# Editing an antibody Fv against bacterial ferredoxin

Target, bacterial ferredoxin: MPKITLLKDDKEYILDAEIGENILEIALANDIEIQHNCGGVCACSTCHIHVLDGMENLSELTDEEEEQLDEAWDLSLDSRLSCQCVVSGDAKVKVIN

Starting Fv, numbered sequentially along each chain: VH: QVQLVQSGAEVKKPGSSVKVSCKASGGSFSVSVISWVRQAPGQGLEWMGWIFVLYDSTNYAQKFQGRVIITADESSNTAYMELNSLKSEDTAVYYCAKERLHRSVGPIRTITFFIHIWGQGTMVTVSS VL: DIVLTQTPLSLPVSLGDQASISCRSSQSLLDSDGDNWLHWYLQKPGQSPKLLIYKASKRESGVPDRFSGSGSGTDFTLKISRVEAEDLGVYFCSQSLENSPYTFGAGTKLELK

In silico complex, binder last:
Amino acid sequence: MPKITLLKDDKEYILDAEIGENILEIALANDIEIQHNCGGVCACSTCHIHVLDGMENLSELTDEEEEQLDEAWDLSLDSRLSCQCVVSGDAKVKVIN
Amino acid sequence: QVQLVQSGAEVKKPGSSVKVSCKASGGSFSVSVISWVRQAPGQGLEWMGWIFVLYDSTNYAQKFQGRVIITADESSNTAYMELNSLKSEDTAVYYCAKERLHRSVGPIRTITFFIHIWGQGTMVTVSS
Amino acid sequence: DIVLTQTPLSLPVSLGDQASISCRSSQSLLDSDGDNWLHWYLQKPGQSPKLLIYKASKRESGVPDRFSGSGSGTDFTLKISRVEAEDLGVYFCSQSLENSPYTFGAGTKLELK
């Protein structure tokens, strides 16, 4: 069972995840807010996170995700959209918005 | 939306140098890859090189190696292209362009990229 | 350097015609992940180039669906199903395989008969 470590507002949450869930779904199921203005359909960049560890345990970026991130604030090479990060193992992420 | 605004047209003498600026707005300049491409009057496009701003890493086309210097200043979100020892055949419009990244997430993370957004161009005329 | 050969160099059309532009590469542009690093740009008179198609077949946001790209490896085609006046200009193919060096085709001028 994957463990997702989520950093938000100087707090650390260690969450149990099912393989096939995305980071946004996992956070919301645990009452942790991540901004998602488009409803998690890769039409905005508000669900922006930085992946601190375990990028290889998240699904590949699609061209659509890269297009949305290209316009994001506080972009890093580890930036992802949480709604597009389907989990297959342990990961550590930081909420940006 | 990402926008690239370049410095104005220049007229130069053979043997001199030119430095063209490219100011980015929108997006995140620090992780950007900026290419420089030129187009002689009535001619096609010729890639000169790029800079990956985060790493301060440059790659130059063989033809320009030794004559071109591409730099970036993160404090001003501006990339620069300097071309030395100008000749009349260097008369061209010089474009900066921002790349879109394509990242892999596998065991070996790779970054590939391609030109996405172009600046408006800077005409450089080299004449005696 | 990878050579891109575009044909034709000039393509006279009537509005509403279908247009087809070929780009042939001296080396395969297909990477190990199955992506083709071949892109198409349109340069309208007096303007900078604009991205139309990336990775052989992916339409950039805002590009009309009458534009389509196809091909793999060394042979690529850009098609316009019904040419409109705003489509006139010079079309360039470009490759970015292995991030360096980038090369461009010589261009195809789409112009009215």
């Amino acid at each position: 069972m994957p463990k997702i470590t989520l950093l938000k507002d100087d707090k650390e949450y260690i969450l149990d995840a099912e393989i096939g869930e995305n980071i946004l779904e996992i956070a919301l199921a645990n009452d942790i807010e991540i901004q998602h203005n488009c409803g998690g359909v890769c039409a905005c960049s508000t669900c922006h996170i930085h992946v601190l560890d375990g990028m290889e345990n998240l699904s590949e970026l699609t061209d659509e995700e890269e297009e949305q991130l290209d316009e994001a604030w506080d972009l890093s090479l580890d930036s992802r959209l949480s709604c597009q990060c389907v989990v297959s193992g342990d990961a550590k992420v930081k909420v940006i918005n | 939306q990402v926008q690239l605004v370049q410095s104005g047209a220049e007229v130069k003498k053979p043997g001199s140098s030119v430095k063209v600026s490219c100011k980015a707005s929108g997006g995140s300049f620090s992780v950007s890859v900026i290419s420089w491409v030129r187009q002689a009057p009535g001619q096609g496009l010729e890639w000169m090189g790029w800079i990956f701003v985060l790493y301060d890493s440059t790659n130059y086309a063989q033809k320009f190696q030794g004559r071109v210097i591409i730099t970036a200043d993160e404090s001003s979100n501006t990339a620069y292209m300097e071309l030395n020892s100008l000749k009349s055949e260097d008369t061209a419009v010089y474009y900066c362009a921002k790349e879109r990244l394509h990242r892999s997430v596998g065991p070996i993370r790779t970054i590939t990229f391609f030109i996405h957004i172009w600046g408006q161009g800077t005409m450089v005329t080299v004449s005696s | 350097d990878i050579v891109l050969t575009q044909t034709p160099l000039s393509l006279p059309v009537s509005l509403g015609d279908q247009a087809s532009i070929s780009c042939r590469s001296s080396q395969s542009l297909l990477d190990s992940d199955g992506d083709n690093w071949l892109h198409w740009y349109l340069q309208k008179p007096g303007q900078s180039p604009k991205l139309l198609i990336y990775k052989a077949s992916k339409r950039e946001s805002g590009v009309p669906d009458r534009f389509s790209g196809s091909g793999s490896g060394t042979d690529f085609t850009l098609k316009i199903s019904r040419v409109e006046a705003e489509d006139l200009g010079v079309y360039f193919c470009s490759q970015s395989l292995e991030n360096s060096p980038y090369t461009f085709g010589a261009g195809t001028k789409l112009e009215l008969k």

All structures and binding outcomes here were computed, and none was measured in an assay.

## Round 1: heavy-chain E99H + R103S + F113R

Heavy-chain R103 lay against target L61, formed a salt bridge with E66 and hydrogen-bonded to the backbone of L77 and S79. Heavy-chain E99 grazed target D70, and heavy-chain F113 had no lasting contact.

Swapping in E99H + R103S + F113R left a far weaker predicted binder, and the starting design remained the current lead. No reliable pose emerged. Serine's inability to span arginine's contacts was a plausible cause, though the other edits may have contributed.

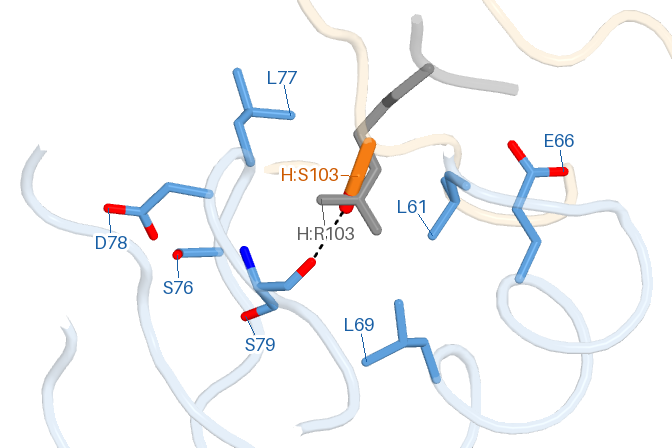
Heavy-chain R103S near target L61, E66, L77 and S79, with the old side chain gray, the new one orange and target residues blue. The close-ups each come from a single predicted structure, whose polar contacts are dashed; the discussion ignores those that don't recur across predictions.

## Round 2: heavy-chain V105R + light-chain W37E

Heavy-chain V105 rested on target M55 and E60, bonding to the latter through its backbone. Light-chain W37 had no regular target partner.

Once these edits were made, the Fv was predicted to bind far more loosely, and they were dropped. The variant could not be placed with confidence. Arginine may have been too long for the site, or losing the framework tryptophan may have unsettled nearby loops.

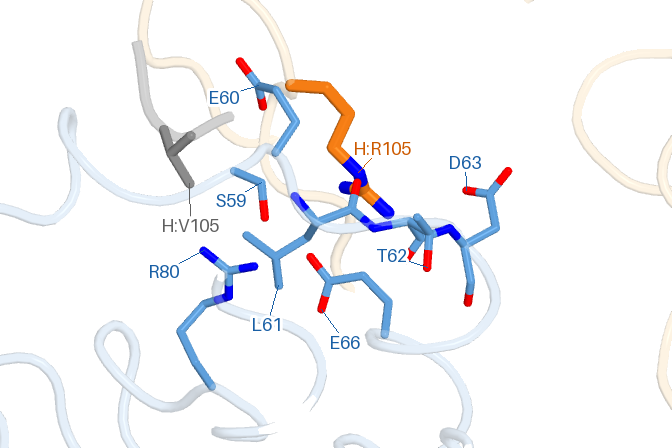
Heavy-chain V105R, overlaid on the earlier pose, near target S59, E60 and L61.

## Round 3: heavy-chain G27P + S28N + R100M

In CDR-H1, G27 brushed target D70 and A72, while S28 touched target L75 and bonded to its backbone. Heavy-chain R100 formed a salt bridge with target E67.

Modelled against the target, the variant showed about the same affinity and was not kept. P27 met target W73, N28 added a bond to the target A72 backbone, and M100 still touched target E67. These gains may have offset losing the salt bridge and the hydrogen bond from heavy-chain H116 to target D70.

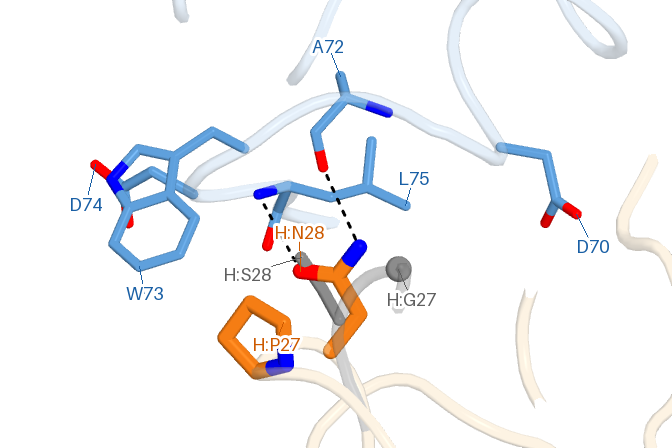
Heavy-chain S28N and G27P with target A72, W73 and L75.

## Round 4: heavy-chain R103K + S104N + V105T

Within CDR-H3, R103 linked target E66, L77 and S79, S104 skimmed target E60, and V105 covered target M55 and E60.

Owing to these edits, the predicted complex weakened, so the current lead stayed. K103 kept its backbone bond to target E66 but lost the salt bridge and the bonds to L77 and S79. N104 made no stable contact, and T105 shifted from target E60 to L61. Lysine's single amine probably could not replace arginine's broad, multi-donor guanidinium group.

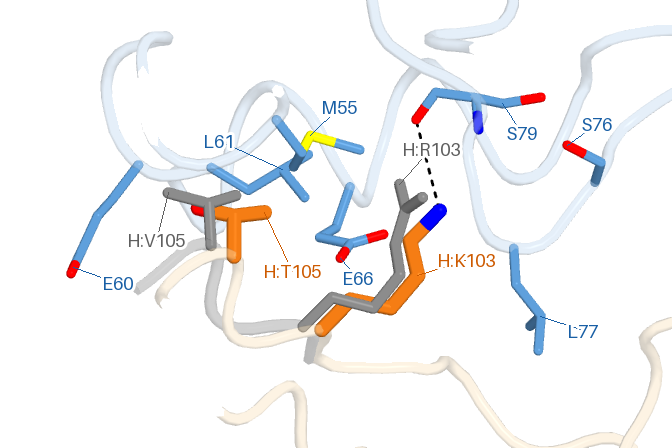
Heavy-chain R103K and V105T with target M55, E60, L61, E66 and L77.

## Round 5: heavy-chain V31E + S104A + V105L

Heavy-chain V31 sat against target L75, S76 and L77. Heavy-chain S104 lay at the edge of target E60, and V105 contacted target M55 and E60.

Predicted affinity after these edits stood below that of the current lead, and they were discarded. E31 lost target L77, A104 changed little, and L105 added target L61. A carboxylate likely suited the leucine patch of this acidic target poorly, and the extra bulk at position 105 did not rescue the variant.

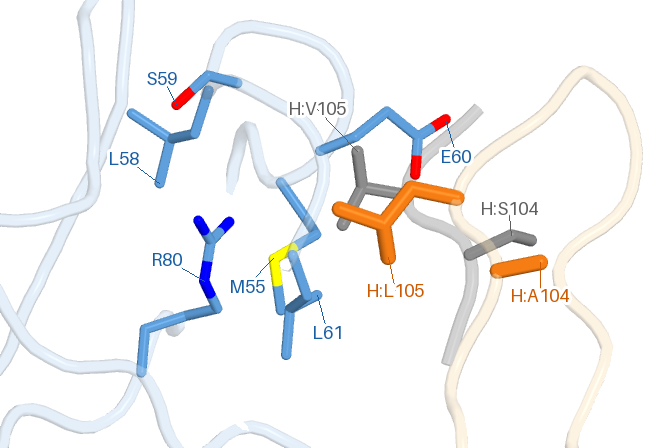
Heavy-chain V105L and S104A with target M55, E60 and L61.

## Round 6: heavy-chain L101F + H116F

In CDR-H3, L101 only just reached target E66 and L77, and H116 hydrogen-bonded to target D70.

Swapping in L101F + H116F gave a stronger predicted binder, which became the current lead. F101 settled against target L77 and F116 against target D70. Heavy-chain R100 took over the D70 salt bridge from K98, and the heavy-chain Q1 backbone bonded to target E71. Fuller burial of L77 was one possible reason, the rearrangement around D70 another.

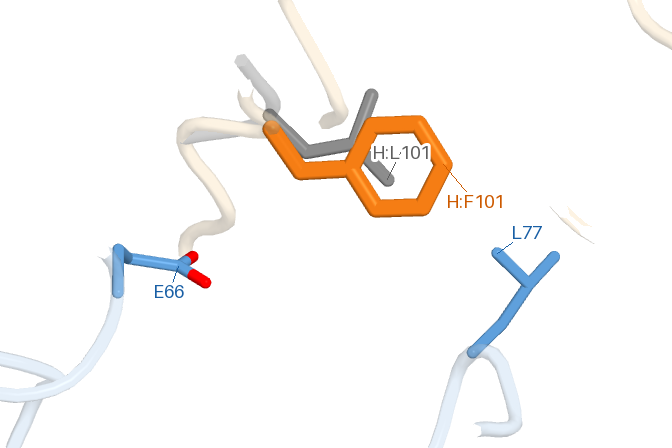
Heavy-chain L101F with target E66 and L77.

## Round 7: heavy-chain Y55L + F101L

Heavy-chain Y55, in CDR-H2, and F101 both pressed against target L77.

Once both became leucine, the Fv was expected to bind more loosely, so the aromatic residues were retained. L55 lost regular contact and L101 only grazed the target, although heavy-chain V31 regained a contact with target S76. The rings apparently reached L77 better than leucine did, but their separate contributions were unresolved.

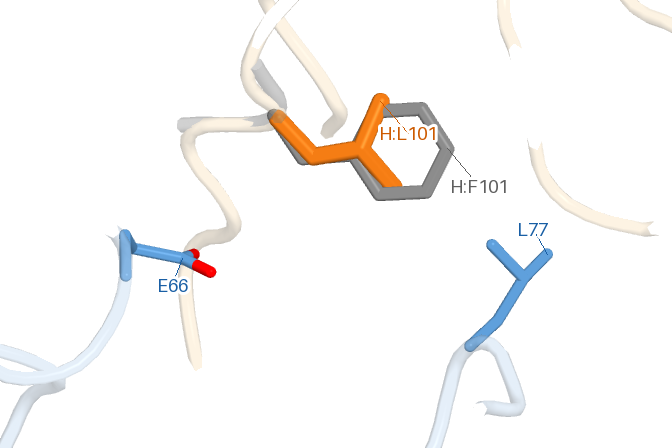
Heavy-chain F101L with target E66 and L77.

## Round 8: heavy-chain R103K + light-chain E60S

Heavy-chain R103 held its network with target E66, L77 and S79. Light-chain E60, in the framework, sat near the like charge of target E67.

Modelled against the target, this variant showed a large loss in affinity and was set aside. It had no dependable pose. The bonds lysine lost in round 4 made R103K the likelier cause, without clearing E60S.

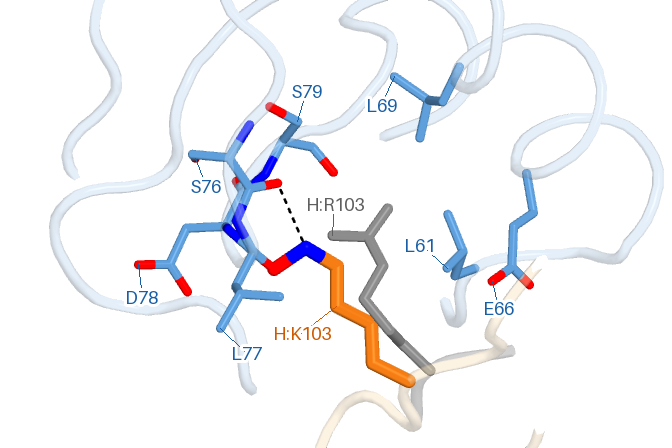
Heavy-chain R103K with target L61, E66, L77 and S79.

## Round 9: heavy-chain V31I + S104T + V105A

In the current lead, heavy-chain V31 touched only target L75. Heavy-chain S104 brushed target E60, and V105 rested on target M55 and E60.

Owing to these edits, the predicted complex strengthened, and all were carried forward. I31 added target S76, and T104 lightly met target E60 and L61. A105 kept valine's contacts and gained a backbone-to-backbone hydrogen bond with target E56. A small side chain may have let the loop approach more closely, consistent with the poorer variants carrying arginine, threonine or leucine there.

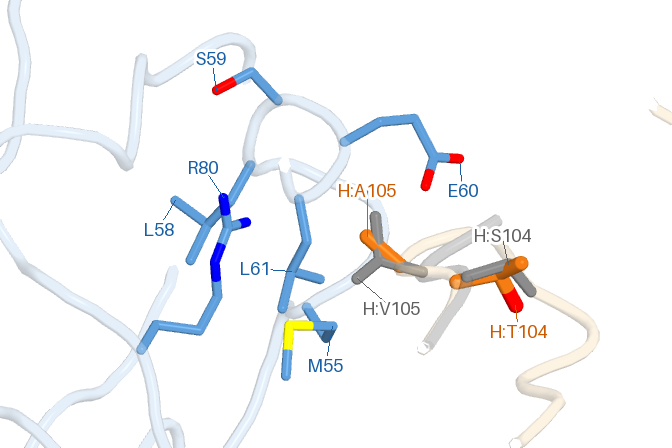
Heavy-chain V105A and S104T with target M55, E60 and L61.

## Round 10: heavy-chain S28Y + light-chain Y54F + K58Y

Heavy-chain S28 now bonded to the target backbone at A72, D74 and L75. In CDR-L2, Y54 hydrogen-bonded to target E67, and K58 paired with target D63.

Computed affinity after these edits stood far below that of the current lead, which was kept. No convincing pose was found. Tyrosine may not have fitted serine's place against the target backbone, and the light-chain edits removed a hydroxyl and a complementary charge.

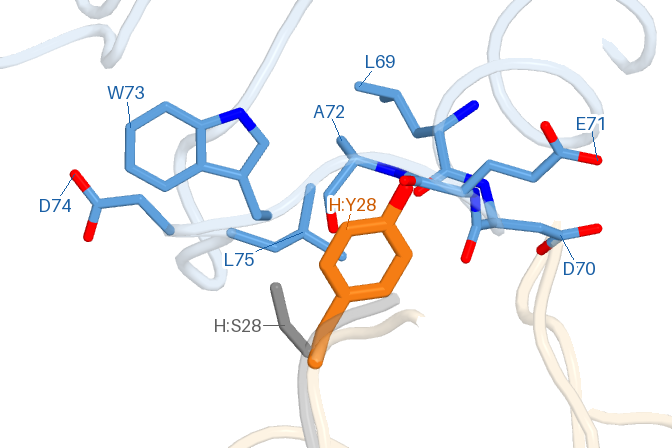
Heavy-chain S28Y, overlaid on the earlier pose, near target A72, D74 and L75.

## Round 11: heavy-chain S32A + light-chain D35N + E60A

Neither heavy-chain S32 nor light-chain D35 had a lasting target contact. Light-chain E60 still faced target E67.

Swapping in these edits produced a stronger predicted binder, which became the current lead. None of the new residues steadily touched the target. Light-chain Y54 let go of target E67, the light-chain S61 backbone bonded to it instead, and heavy-chain I31 reached target L77. Removing two negative charges probably eased repulsion from the acidic target, though no edit was tested alone.

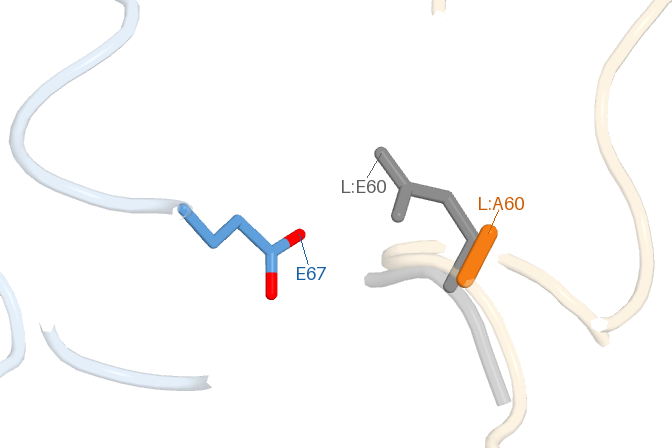
Light-chain E60A with target E67.

## Round 12: heavy-chain G27V + R103L

Heavy-chain G27 skirted target D70 through W73, while heavy-chain R103 still joined target E66, L77 and S79.

Once G27V + R103L was introduced, the Fv was predicted to bind much more loosely, and the pair was rejected. Its placement was uncertain. Leucine offers neither charge nor side-chain hydrogen bonds, so the arginine network was presumably lost.

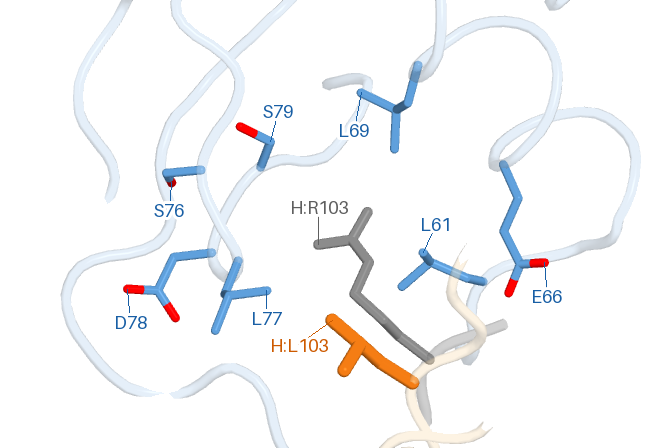
Heavy-chain R103L with target L61, E66, L77 and S79.

## Round 13: heavy-chain F52I + light-chain Y54R

Heavy-chain F52 made only glancing contact with target L77, and light-chain Y54 lay against target D63.

Modelled against the target, the variant showed a large loss in affinity and was dropped. Without a trustworthy pose, contacts could not explain this. Arginine beside aspartate looked complementary, but either aromatic ring may have helped shape the binding surface.

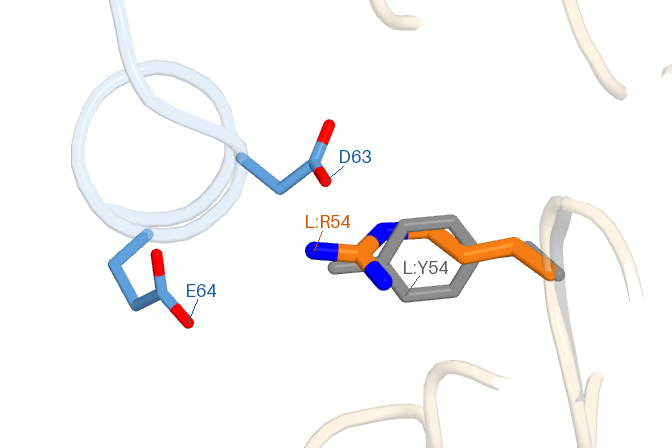
Light-chain Y54R, overlaid on the earlier pose, near target D63 and E64.

## Round 14: heavy-chain G27Y + R103S + F116A

Heavy-chain G27 bordered target D70 through W73, R103 paired with target E66, and F116 covered target D70.

Owing to these edits, the predicted complex weakened greatly, leaving the current lead in place. No clear binding geometry remained. Shortening two contacting CDR-H3 side chains was a likely cause, and the effect of tyrosine could not be separated.

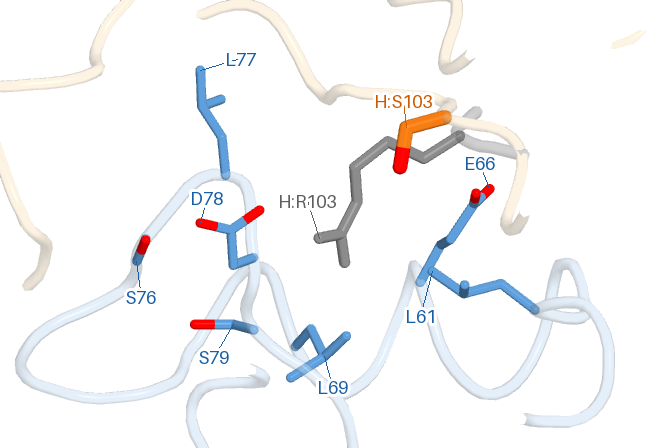
Heavy-chain R103S with target L61, E66, L77 and S79.

## Round 15: heavy-chain S30T + G106L

Heavy-chain S30 grazed target L75, and heavy-chain G106 lightly met target E56 and E60.

Predicted affinity after S30T + G106L stood below that of the current lead, and neither was kept. L106 leaned on target E56 and made a backbone bond to target E60. However, T30 had no stable contact, and heavy-chain S28 lost its bonds to target A72, D74 and L75. That loss in CDR-H1 seemed to outweigh the gains in CDR-H3.

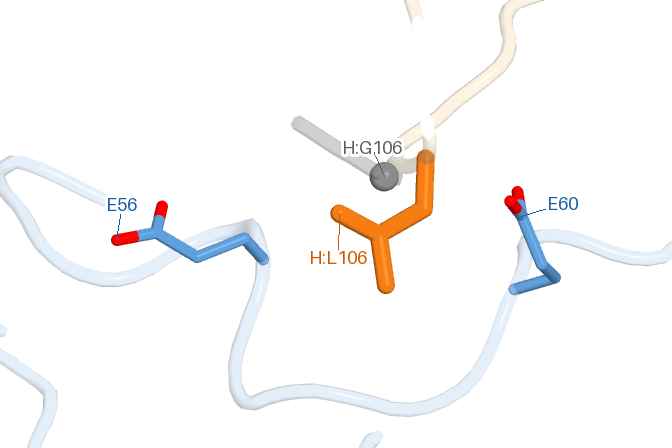
Heavy-chain G106L with target E56 and E60.

## Round 16: heavy-chain R103G + R109Y + F116L

Heavy-chain R109 touched target M55 and formed a salt bridge with D78. Heavy-chain R103 and F116 engaged target E66 and D70, respectively.

Swapping in these edits left a far weaker predicted binder, which was discarded. No pose could be assigned reliably. Removing both arginines probably cost their salt bridges, and glycine may also have loosened the loop.

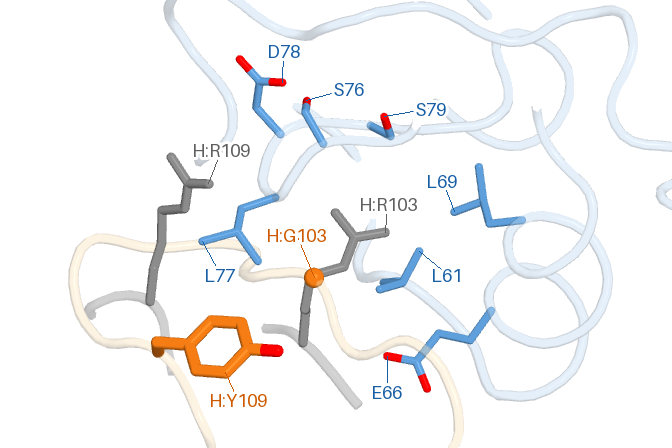
Heavy-chain R103G and R109Y with target E66, L77, D78 and S79.

## Round 17: heavy-chain K98D + R109K + light-chain K58I

Heavy-chain K98 sat at the fringe of target D70. Heavy-chain R109 paired with target D78, and light-chain K58 with target D63.

Once these edits were in place, the Fv was expected to bind far more loosely, and the current lead stood. The bound arrangement was unresolved. Reversing one positive charge and removing another likely reduced attraction to the target, so lysine at position 109 could not be judged alone.

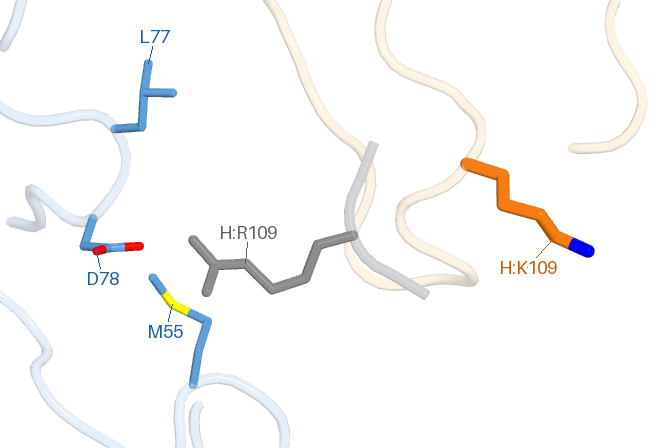
Heavy-chain R109K, overlaid on the earlier pose, near target M55, L77 and D78.

## The resulting design

The best design came from round 11 and was predicted to bind far better than the start. It carried heavy-chain V31I + S32A + L101F + S104T + V105A + H116F and light-chain D35N + E60A.

Final sequence: VH: QVQLVQSGAEVKKPGSSVKVSCKASGGSFSIAVISWVRQAPGQGLEWMGWIFVLYDSTNYAQKFQGRVIITADESSNTAYMELNSLKSEDTAVYYCAKERFHRTAGPIRTITFFIFIWGQGTMVTVSS VL: DIVLTQTPLSLPVSLGDQASISCRSSQSLLDSDGNNWLHWYLQKPGQSPKLLIYKASKRASGVPDRFSGSGSGTDFTLKISRVEAEDLGVYFCSQSLENSPYTFGAGTKLELK

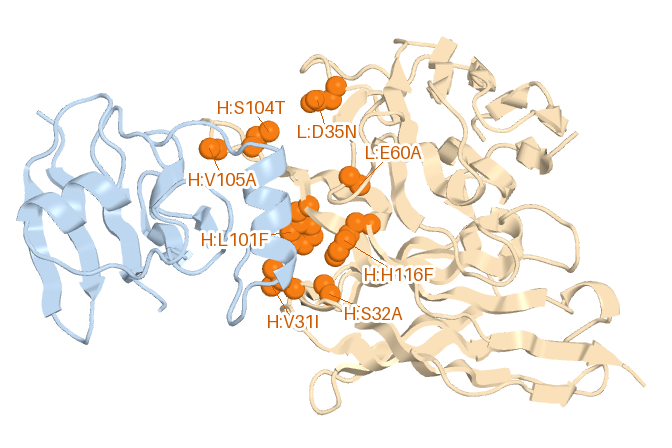
The whole final complex, with the target pale blue, the binder pale orange and side chains that differ from the start as orange spheres.

## What this target wants from a binder

The predictions favored positive side chains matched to the target's acids: heavy-chain R100, R103 and R109 against target D70, E66 and D78, respectively, and light-chain K55 and K58 against target D63. Every variant replacing R103 fared worse, even with lysine, although each also carried other edits.

Around target L75 and L77, they favored hydrophobic and aromatic cover from heavy-chain I31, L54, Y55, F101 and I111, with heavy-chain F116 against target D70. Compact residues suited the places where the binder met the target backbone, namely a polar serine at heavy-chain position 28 (asparagine appeared tolerated) and alanine at 105.

They disfavored variants with acids at heavy-chain positions 31 or 98 or light-chain position 60, large side chains at heavy-chain 28, 105 or 106, or fewer aromatic rings around target L77. Extra positive charge was not enough by itself, since the variants that introduced new arginines all had much lower predicted affinity.